User: My target is an acyl-CoA thioesterase from Halobacteriales. Where does this 94-residue minibinder sit on it?

Target: MSADTYTYTIDVRFRDLDPRSHANHAVYISYCEQAKAALFEEVLTVSLADAPTVVRSLDIEYERAVTLGDRIEVAIGVGHLGRTSYALEYDLGVEDERVATARTMSVRLDSEGTPEPLPDSWRERLGPYHDEA

Starting binder: GDDDDDLERFFKAFEKFDKLFDKALRNSGNGKVRLHINFDDVDLLNPEVRRRLAKAARKAREKNPEFLSYLSDDFMIMMYALKDALEESSSSSS

Structure prediction before any mutation:
């Protein structure tokens, strides 16, 4: 069973590749965050800044380094849609070769910081990206 | 501490992440690095905690805009939380 994936493209910047002065392995997480923000805007039609959610866990596996001039394609799928929680799965590639994978588990919050159910609109709009349970 | 602590704490989060990465790389049999981070010990459900971390992120960005201007508040908040989570994970073996 396969579902759609949401894709977003990011150019690797020089500052991303300065391991001697800064930790660049954590920047892969920033690539995932940028793609998530784009998914929220295009698919959920909300700004990530205005959709209060919080990451509860992160799994990331690094396969290959990226270099200046690489164009990273981030493919997002939905791994889980719970009552208040959801999981996004990320596949980061350069020229059709995998460089990393990641998975986040997040919880949607109300304005007071309490977990609240995912809106029906989120379930409907994310459904095409979610493999059948 | 004070305002300067926020930038130092942010870069210490990067350093901690690199050390975790290096440890995982040394333990890897095939050169692939796999990391798991749980944020439960950082009270990110508390809106006051999130506001404090967002303020720290903005202050840190003001002190080093050349590097940090490209990073979102959400990413920087995650990095602050990640440092705390990594410390809790490494000290609580099971």
């Amino acid at each position: 069973m396969s579902a759609d994936t949401y894709t977003y493209t990011i150019d690797v910047r020089f500052r991303d590749l300065d391991p001697r002065s800064h930790a660049n392995h954590a920047v892969y997480i920033s690539y995932c965050e940028q793609a998530k923000a784009a998914l929220f805007e295009e698919v959920l039609t909300v700004s990530l800044a205005d959709a209060p959610t919080v990451v509860r866990s992160l799994d990331i596996e690094y396969e290959r380094a990226v270099t200046l001039g690489d164009r990273i394609e981030v493919a997002i799928g939905v791994g889980h849609l719970g009552r208040t929680s959801y999981a996004l799965e990320y596949d980061l590639g350069v020229e059709d070769e995998r460089v990393a994978t990641a998975r986040t588990m997040s919880v949607r919050l109300d304005s007071e910081g309490t977990p609240e159910p995912l809106p029906d609109s989120w379930r409907e709009r994310l459904g095409p990206y979610h493999d059948e349970a | 501490g004070d305002d300067d602590d926020d930038l130092e704490r942010f870069f210490k989060a990067f350093e901690k992440f690199d050390k975790l990465f290096d440890k995982a790389l040394r333990n890897s049999g095939n050169g692939k690095v796999r990391l798991h981070i749980n944020f439960d010990d950082v009270d990110l459900l508390n809106p006051e905690v999130r506001r404090r971390l967002a303020k720290a992120a903005r202050k840190a960005r003001e002190k080093n805009p050349e590097f940090l201007s490209y990073l979102s508040d959400d990413f920087m908040i995650m990095m602050y939380a990640l440092k705390d989570a990594l410390e809790e994970s490494s000290s609580s073996s099971s």

Model: It covers an exposed strand and the neighbouring helices. All structures here are computer models, and all binding effects are predicted from them rather than measured.

Binder V33, L35, I37 and F39 form backbone hydrogen bonds with target Y62, I60, L58 and R56, respectively. Alongside, binder F14, F17, F21, F75 and M78 rest against the target helix carrying H25 to E33.

User: Could L45Q, E66K and F67L boost the binder's affinity?

Model: No, predicted binding stays about level, so the start remains the incumbent, our best design so far. Binder Q45 keeps leucine's packing on target R56, reaches L109, and hydrogen bonds to R56 and the G113 backbone. Binder positions 66 and 67 still only graze the target. Binder D18 loses its hydrogen bond to target H25, perhaps offsetting the additions.

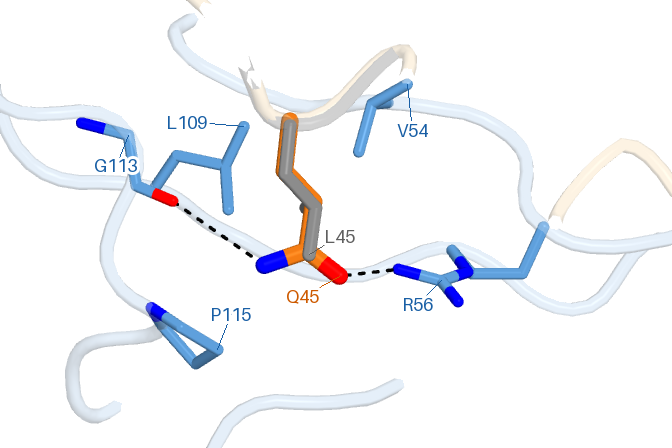
Binder L45Q, with the old side chain gray and the new one orange, near target R56, L109 and G113 in blue. Throughout, dashed lines are the polar contacts of just the one model drawn; some don't hold up in repeat predictions, and the text doesn't count them.

User: Say we put L44G and F75L into the binder. Gain, loss or no real change?

Model: A predicted loss. Glycine has no side chain to replace binder L44's contact with target V54. Binder L75 keeps target I29 but trades S30 for E33. A looser loop or the missing aromatic ring could be responsible.

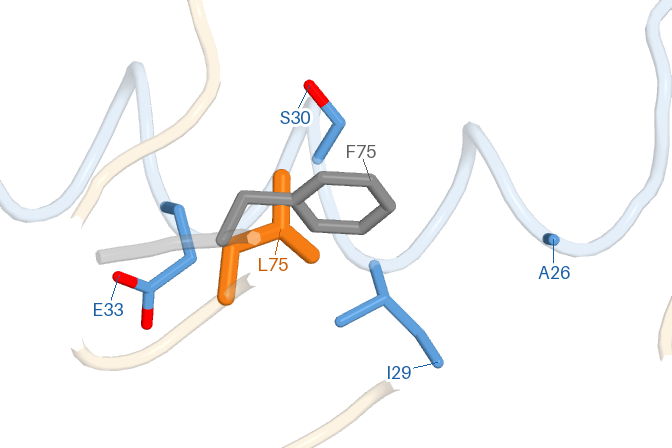
Binder F75L beside target I29, S30 and E33.

User: How do R50E and E66D alter recognition of the target?

Model: Predicted recognition worsens sharply. Binder R50 lay against target L109 and binder E66 brushed target R15, while neither replacement holds a steady contact. Both are shorter, and R50E also reverses a charge, so reach or electrostatics may matter.

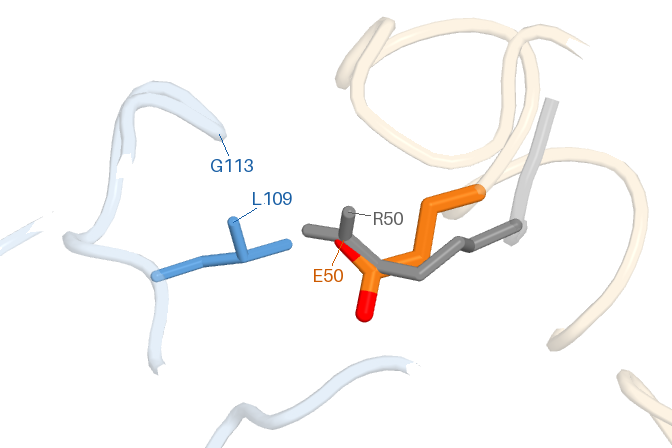
Binder R50E near target L109 and G113.

User: Gain, loss or no change from F11W, F39Y and F75I?

Model: A large predicted loss. Binder Y39 retains its backbone bond and packing with target R56 but loses V55 and S57, suggesting the added hydroxyl fits poorly. Binder I75, like leucine, exchanges target S30 for E33. Binder position 11 has no lasting contact either way, though a bulkier ring could affect the fold.

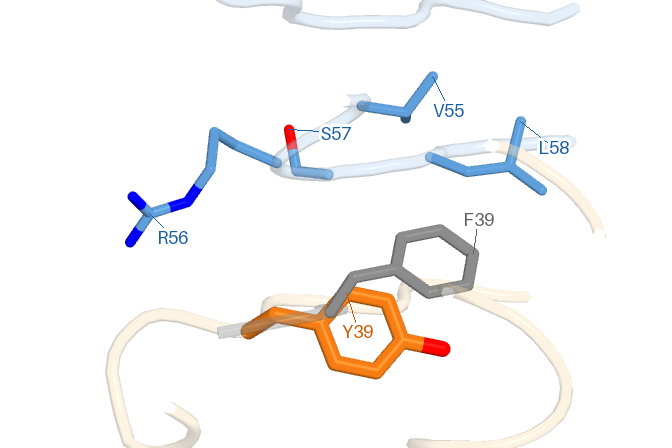
Binder F39Y along target V55, R56 and S57.

User: Are F14R and F21S likely to strengthen binding?

Model: No, they are predicted to weaken it. Binder R14 keeps target A26 and forms a salt bridge with target D18, but loses A23. Binder S21 still meets target H25 but no longer reaches Y62. A new charge pair apparently cannot make up for two aromatic rings.

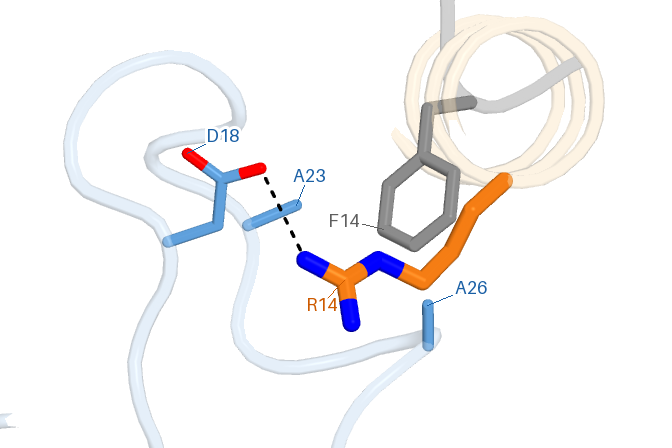
Binder F14R with target D18, A23 and A26.

User: Could L35W and L45F raise affinity?

Model: No, they are expected to reduce it. Binder W35 keeps its backbone bond to target I60 but stops packing there. Binder F45 extends beyond target R56 to V54, V107, L109 and P115. Tryptophan may be too bulky for the paired strand, but this trial cannot separate the substitutions.

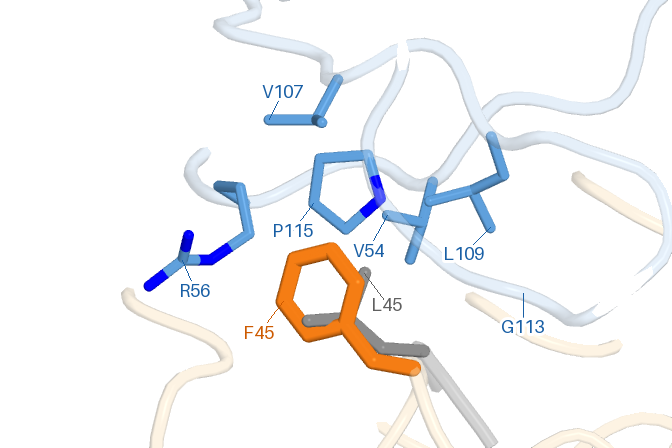
Binder L45F among target V54, R56, V107, L109 and P115.

User: Say we introduce R34K and D40E. Gain, loss or no real change?

Model: A predicted gain, and both carry forward in the new incumbent. Binder R34 and D40 formed salt bridges with target E61 and R56, whereas K34 and E40 simply pack against those partners. Elsewhere, binder M78 picks up target I29, and binder D18 loses target A23 and H25. These contacts do not readily explain the gain.

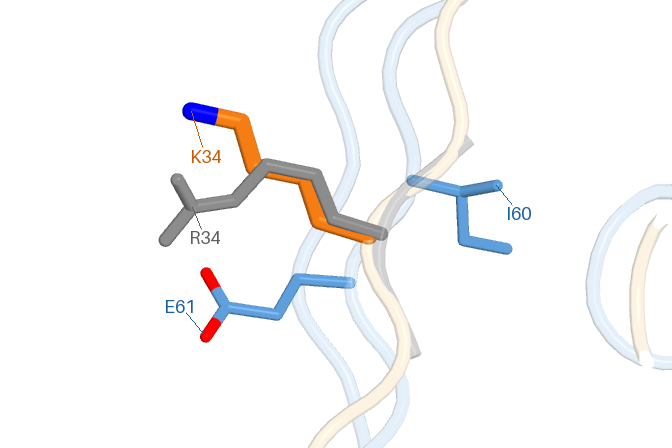
Binder R34K beside target I60 and E61.

User: How do F21Q and K32R affect recognition?

Model: It is predicted to worsen greatly. In the incumbent, binder F21 lies against target H25 and Y62, and binder K32 forms a salt bridge with target E63. The variant cannot be placed reliably, so its contacts are unknown. Since arginine preserves the charge and F21S also featured in a loss, removing the ring is the likelier cause.

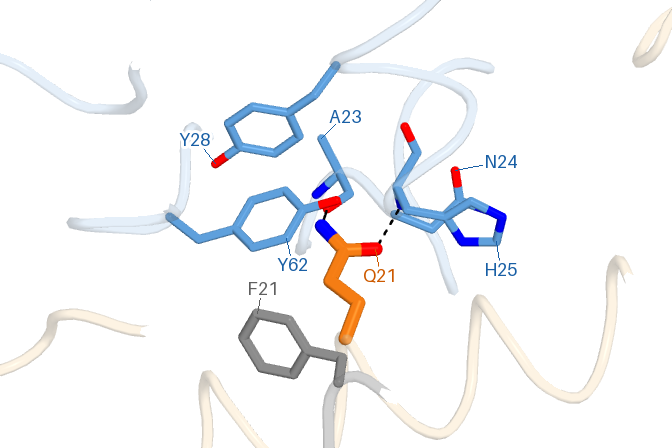
Binder F21Q near target H25, Y28 and Y62.

User: Gain, loss or no change from F17L and E66A?

Model: A large computed loss. Binder F17 spanned target H25, A26, I29 and Y62, but leucine reaches only A26 and I29. Binder A66 also lacks the backbone hydrogen bond that E66 makes to target R15 in the incumbent. Leucine may underfill the space between the target's helix and strand, though either substitution could contribute.

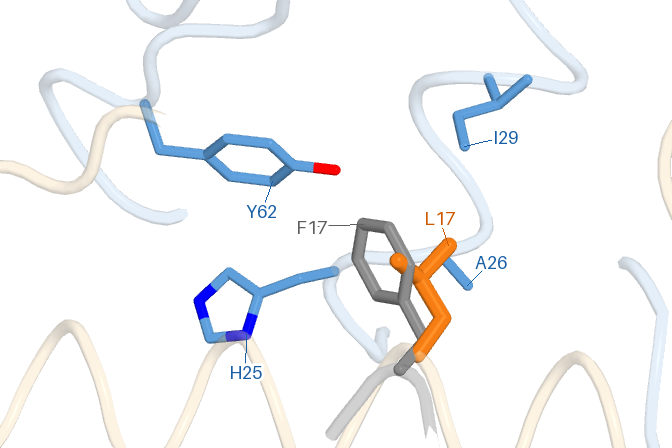
Binder F17L among target H25, A26, I29 and Y62.

User: Are F21Y, V33P and L35I likely to tighten binding?

Model: Yes, predicted binding improves, and all three join the incumbent. Binder Y21 preserves the ring contacts with target H25 and Y62. Binder P33 and I35 keep their backbone bonds to target Y62 and I60, although their packing there drops away. Proline restricts the backbone and isoleucine favors strands, so the segment may be better shaped for pairing, but the contacts alone do not show why it improves.

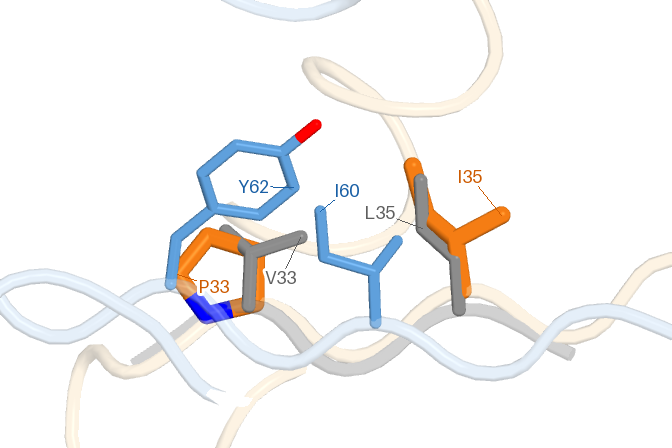
Binder L35I and V33P opposite target I60 and Y62.

User: Could F67S and M78W boost affinity?

Model: No, modelled binding falls. Binder M78 touched target I29, E33 and V55, while tryptophan touches I29 and L58. Flexible methionine may follow this surface better than a rigid double ring. Binder position 67 only skims target R15 either way, though serine could weaken the binder's own packing.

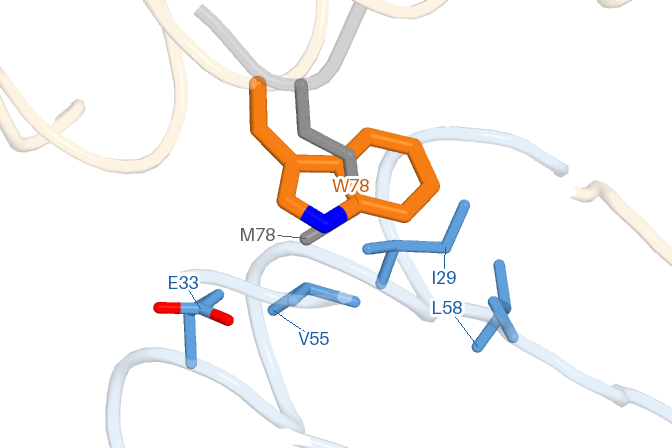
Binder M78W with target I29, E33, V55 and L58.

User: Suppose we make P33T and I37V. Gain, loss or no real change?

Model: A large predicted loss. Binder positions 33 and 37 lose their backbone bonds to target Y62 and L58, leaving only glancing contact. Binder F17 also loses target A26 and I29, and binder F75 loses target S30. Small side-chain changes seem to loosen the strand pairing and disturb the neighbouring helix contacts.

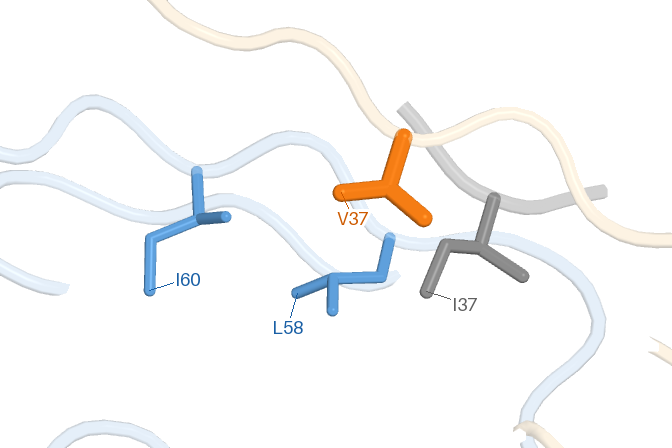
Binder I37V beside target L58 and I60.

User: How do Y70W and F75M change recognition?

Model: Predicted recognition worsens. Binder Y70 only brushed target R13 and D16, whereas W70 settles against R15, A23 and V27. Binder M75 keeps target A26, I29 and S30 and adds a backbone hydrogen bond to target E33, which binder M78 stops touching. The mostly richer contacts do not explain the decline, although this is another loss in which F75 is replaced.

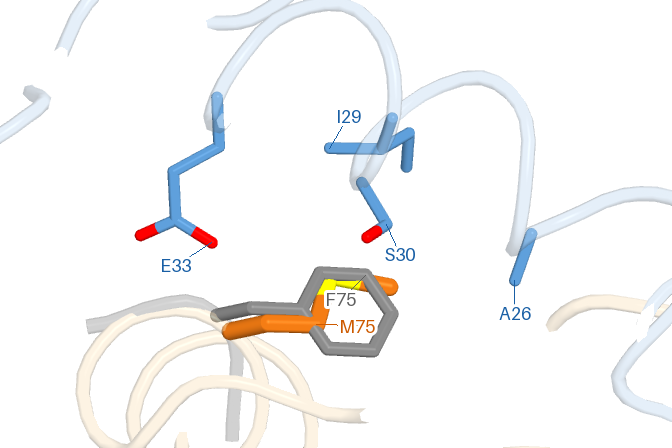
Binder F75M against target A26, I29, S30 and E33.

User: Gain, loss or no change from D18S and L45E?

Model: No real change is predicted, so the incumbent stays. Binder S18 gives up aspartate's packing on target H22 and hydrogen bond to H25. Binder E45 swaps leucine's contact with target P115 for a salt bridge to R56. The effects may cancel, or both may be small.

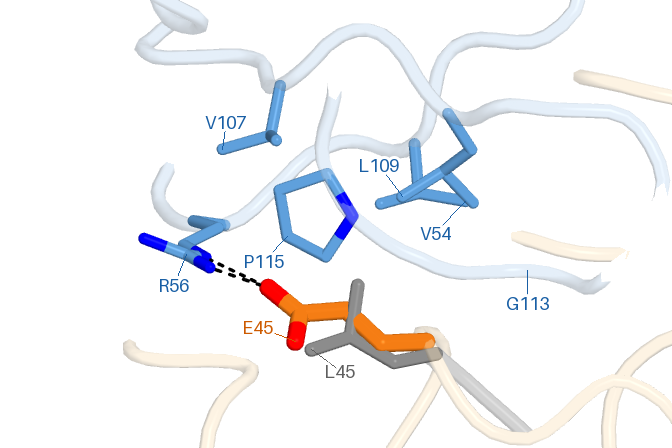
Binder L45E near target R56, L109 and P115.

User: Are P33F and R50S likely to strengthen binding?

Model: No, it is expected to be far weaker. Binder F33 keeps the backbone bond to target Y62 and adds packing there, while binder S50 loses arginine's light contacts with target L109 and G113. Such small contact changes hardly account for the drop. Proline's rigidity may be missed, or R50 may supply useful charge or structural support, which would also fit the R50E trial.

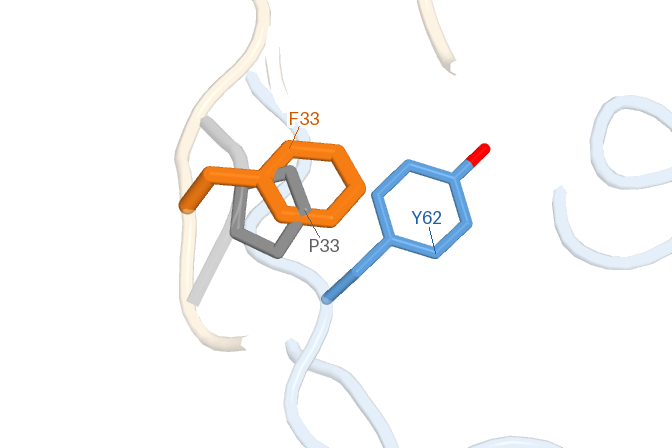
Binder P33F beside target Y62.

User: Could L71F and D74S improve affinity?

Model: Yes, predicted binding improves, and both enter the incumbent. Binder F71 rests against target S30, which leucine scarcely reached. Binder D74 held a negative charge near target E33, whereas S74 hydrogen bonds to that glutamate. Relieved repulsion and fuller packing are both plausible reasons, and the trial isolates neither.

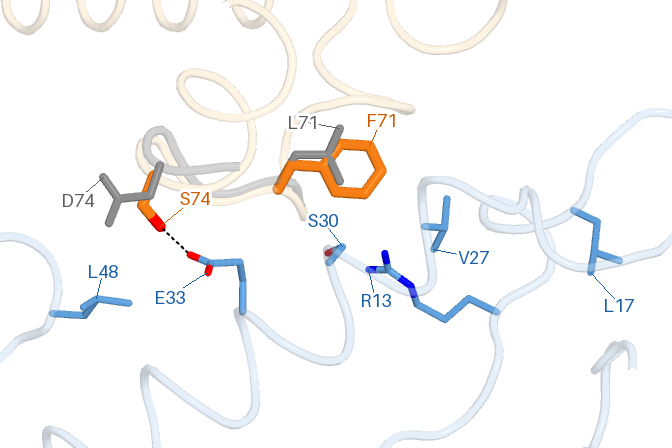
Binder D74S and L71F near target V27, S30, E33 and L48.

User: Which design is best overall?

Model: This incumbent, carrying F21Y, V33P, R34K, L35I, D40E, L71F and D74S. It is predicted to bind far better than the start, and its interface is modelled with confidence.

Final binder: GDDDDDLERFFKAFEKFDKLYDKALRNSGNGKPKIHINFEDVDLLNPEVRRRLAKAARKAREKNPEFLSYFSDSFMIMMYALKDALEESSSSSS

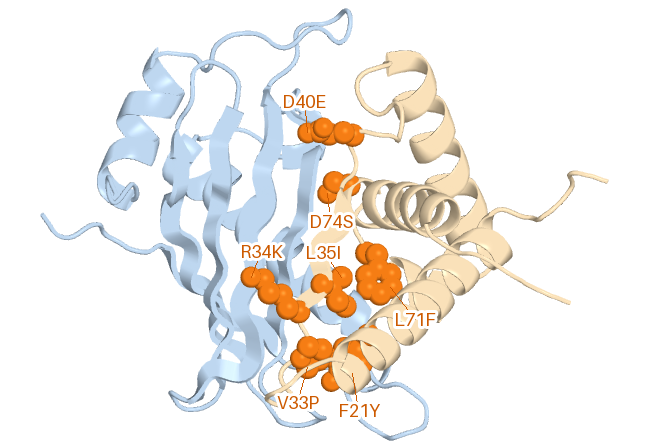
The whole final complex, with the target pale blue, the binder pale orange and side chains that differ from the start as orange spheres.

User: What does this target want from a binder?

Model: The predictions favor backbone pairing from binder positions 33, 35, 37 and 39 to target Y62, I60, L58 and R56. Proline, two isoleucines and phenylalanine fill those positions in the best design, with K34 and E40 alongside.

Against the target helix, they favor aromatic rings at binder 14, 17, 21, 71 and 75, flexible methionine at 78, and a small neutral hydrogen-bonding residue at 74, facing target E33. Binder position 50 does best as arginine, while 45 appears to tolerate polar side chains.

They argue against removing those rings, shortening binder I37, adding a hydroxyl to F39, placing tryptophan at binder 35, 70 or 78, or putting a negative charge beside target E33. Extra contacts alone do not assure a predicted gain. Because every trial combines substitutions, each single-position preference remains an inference.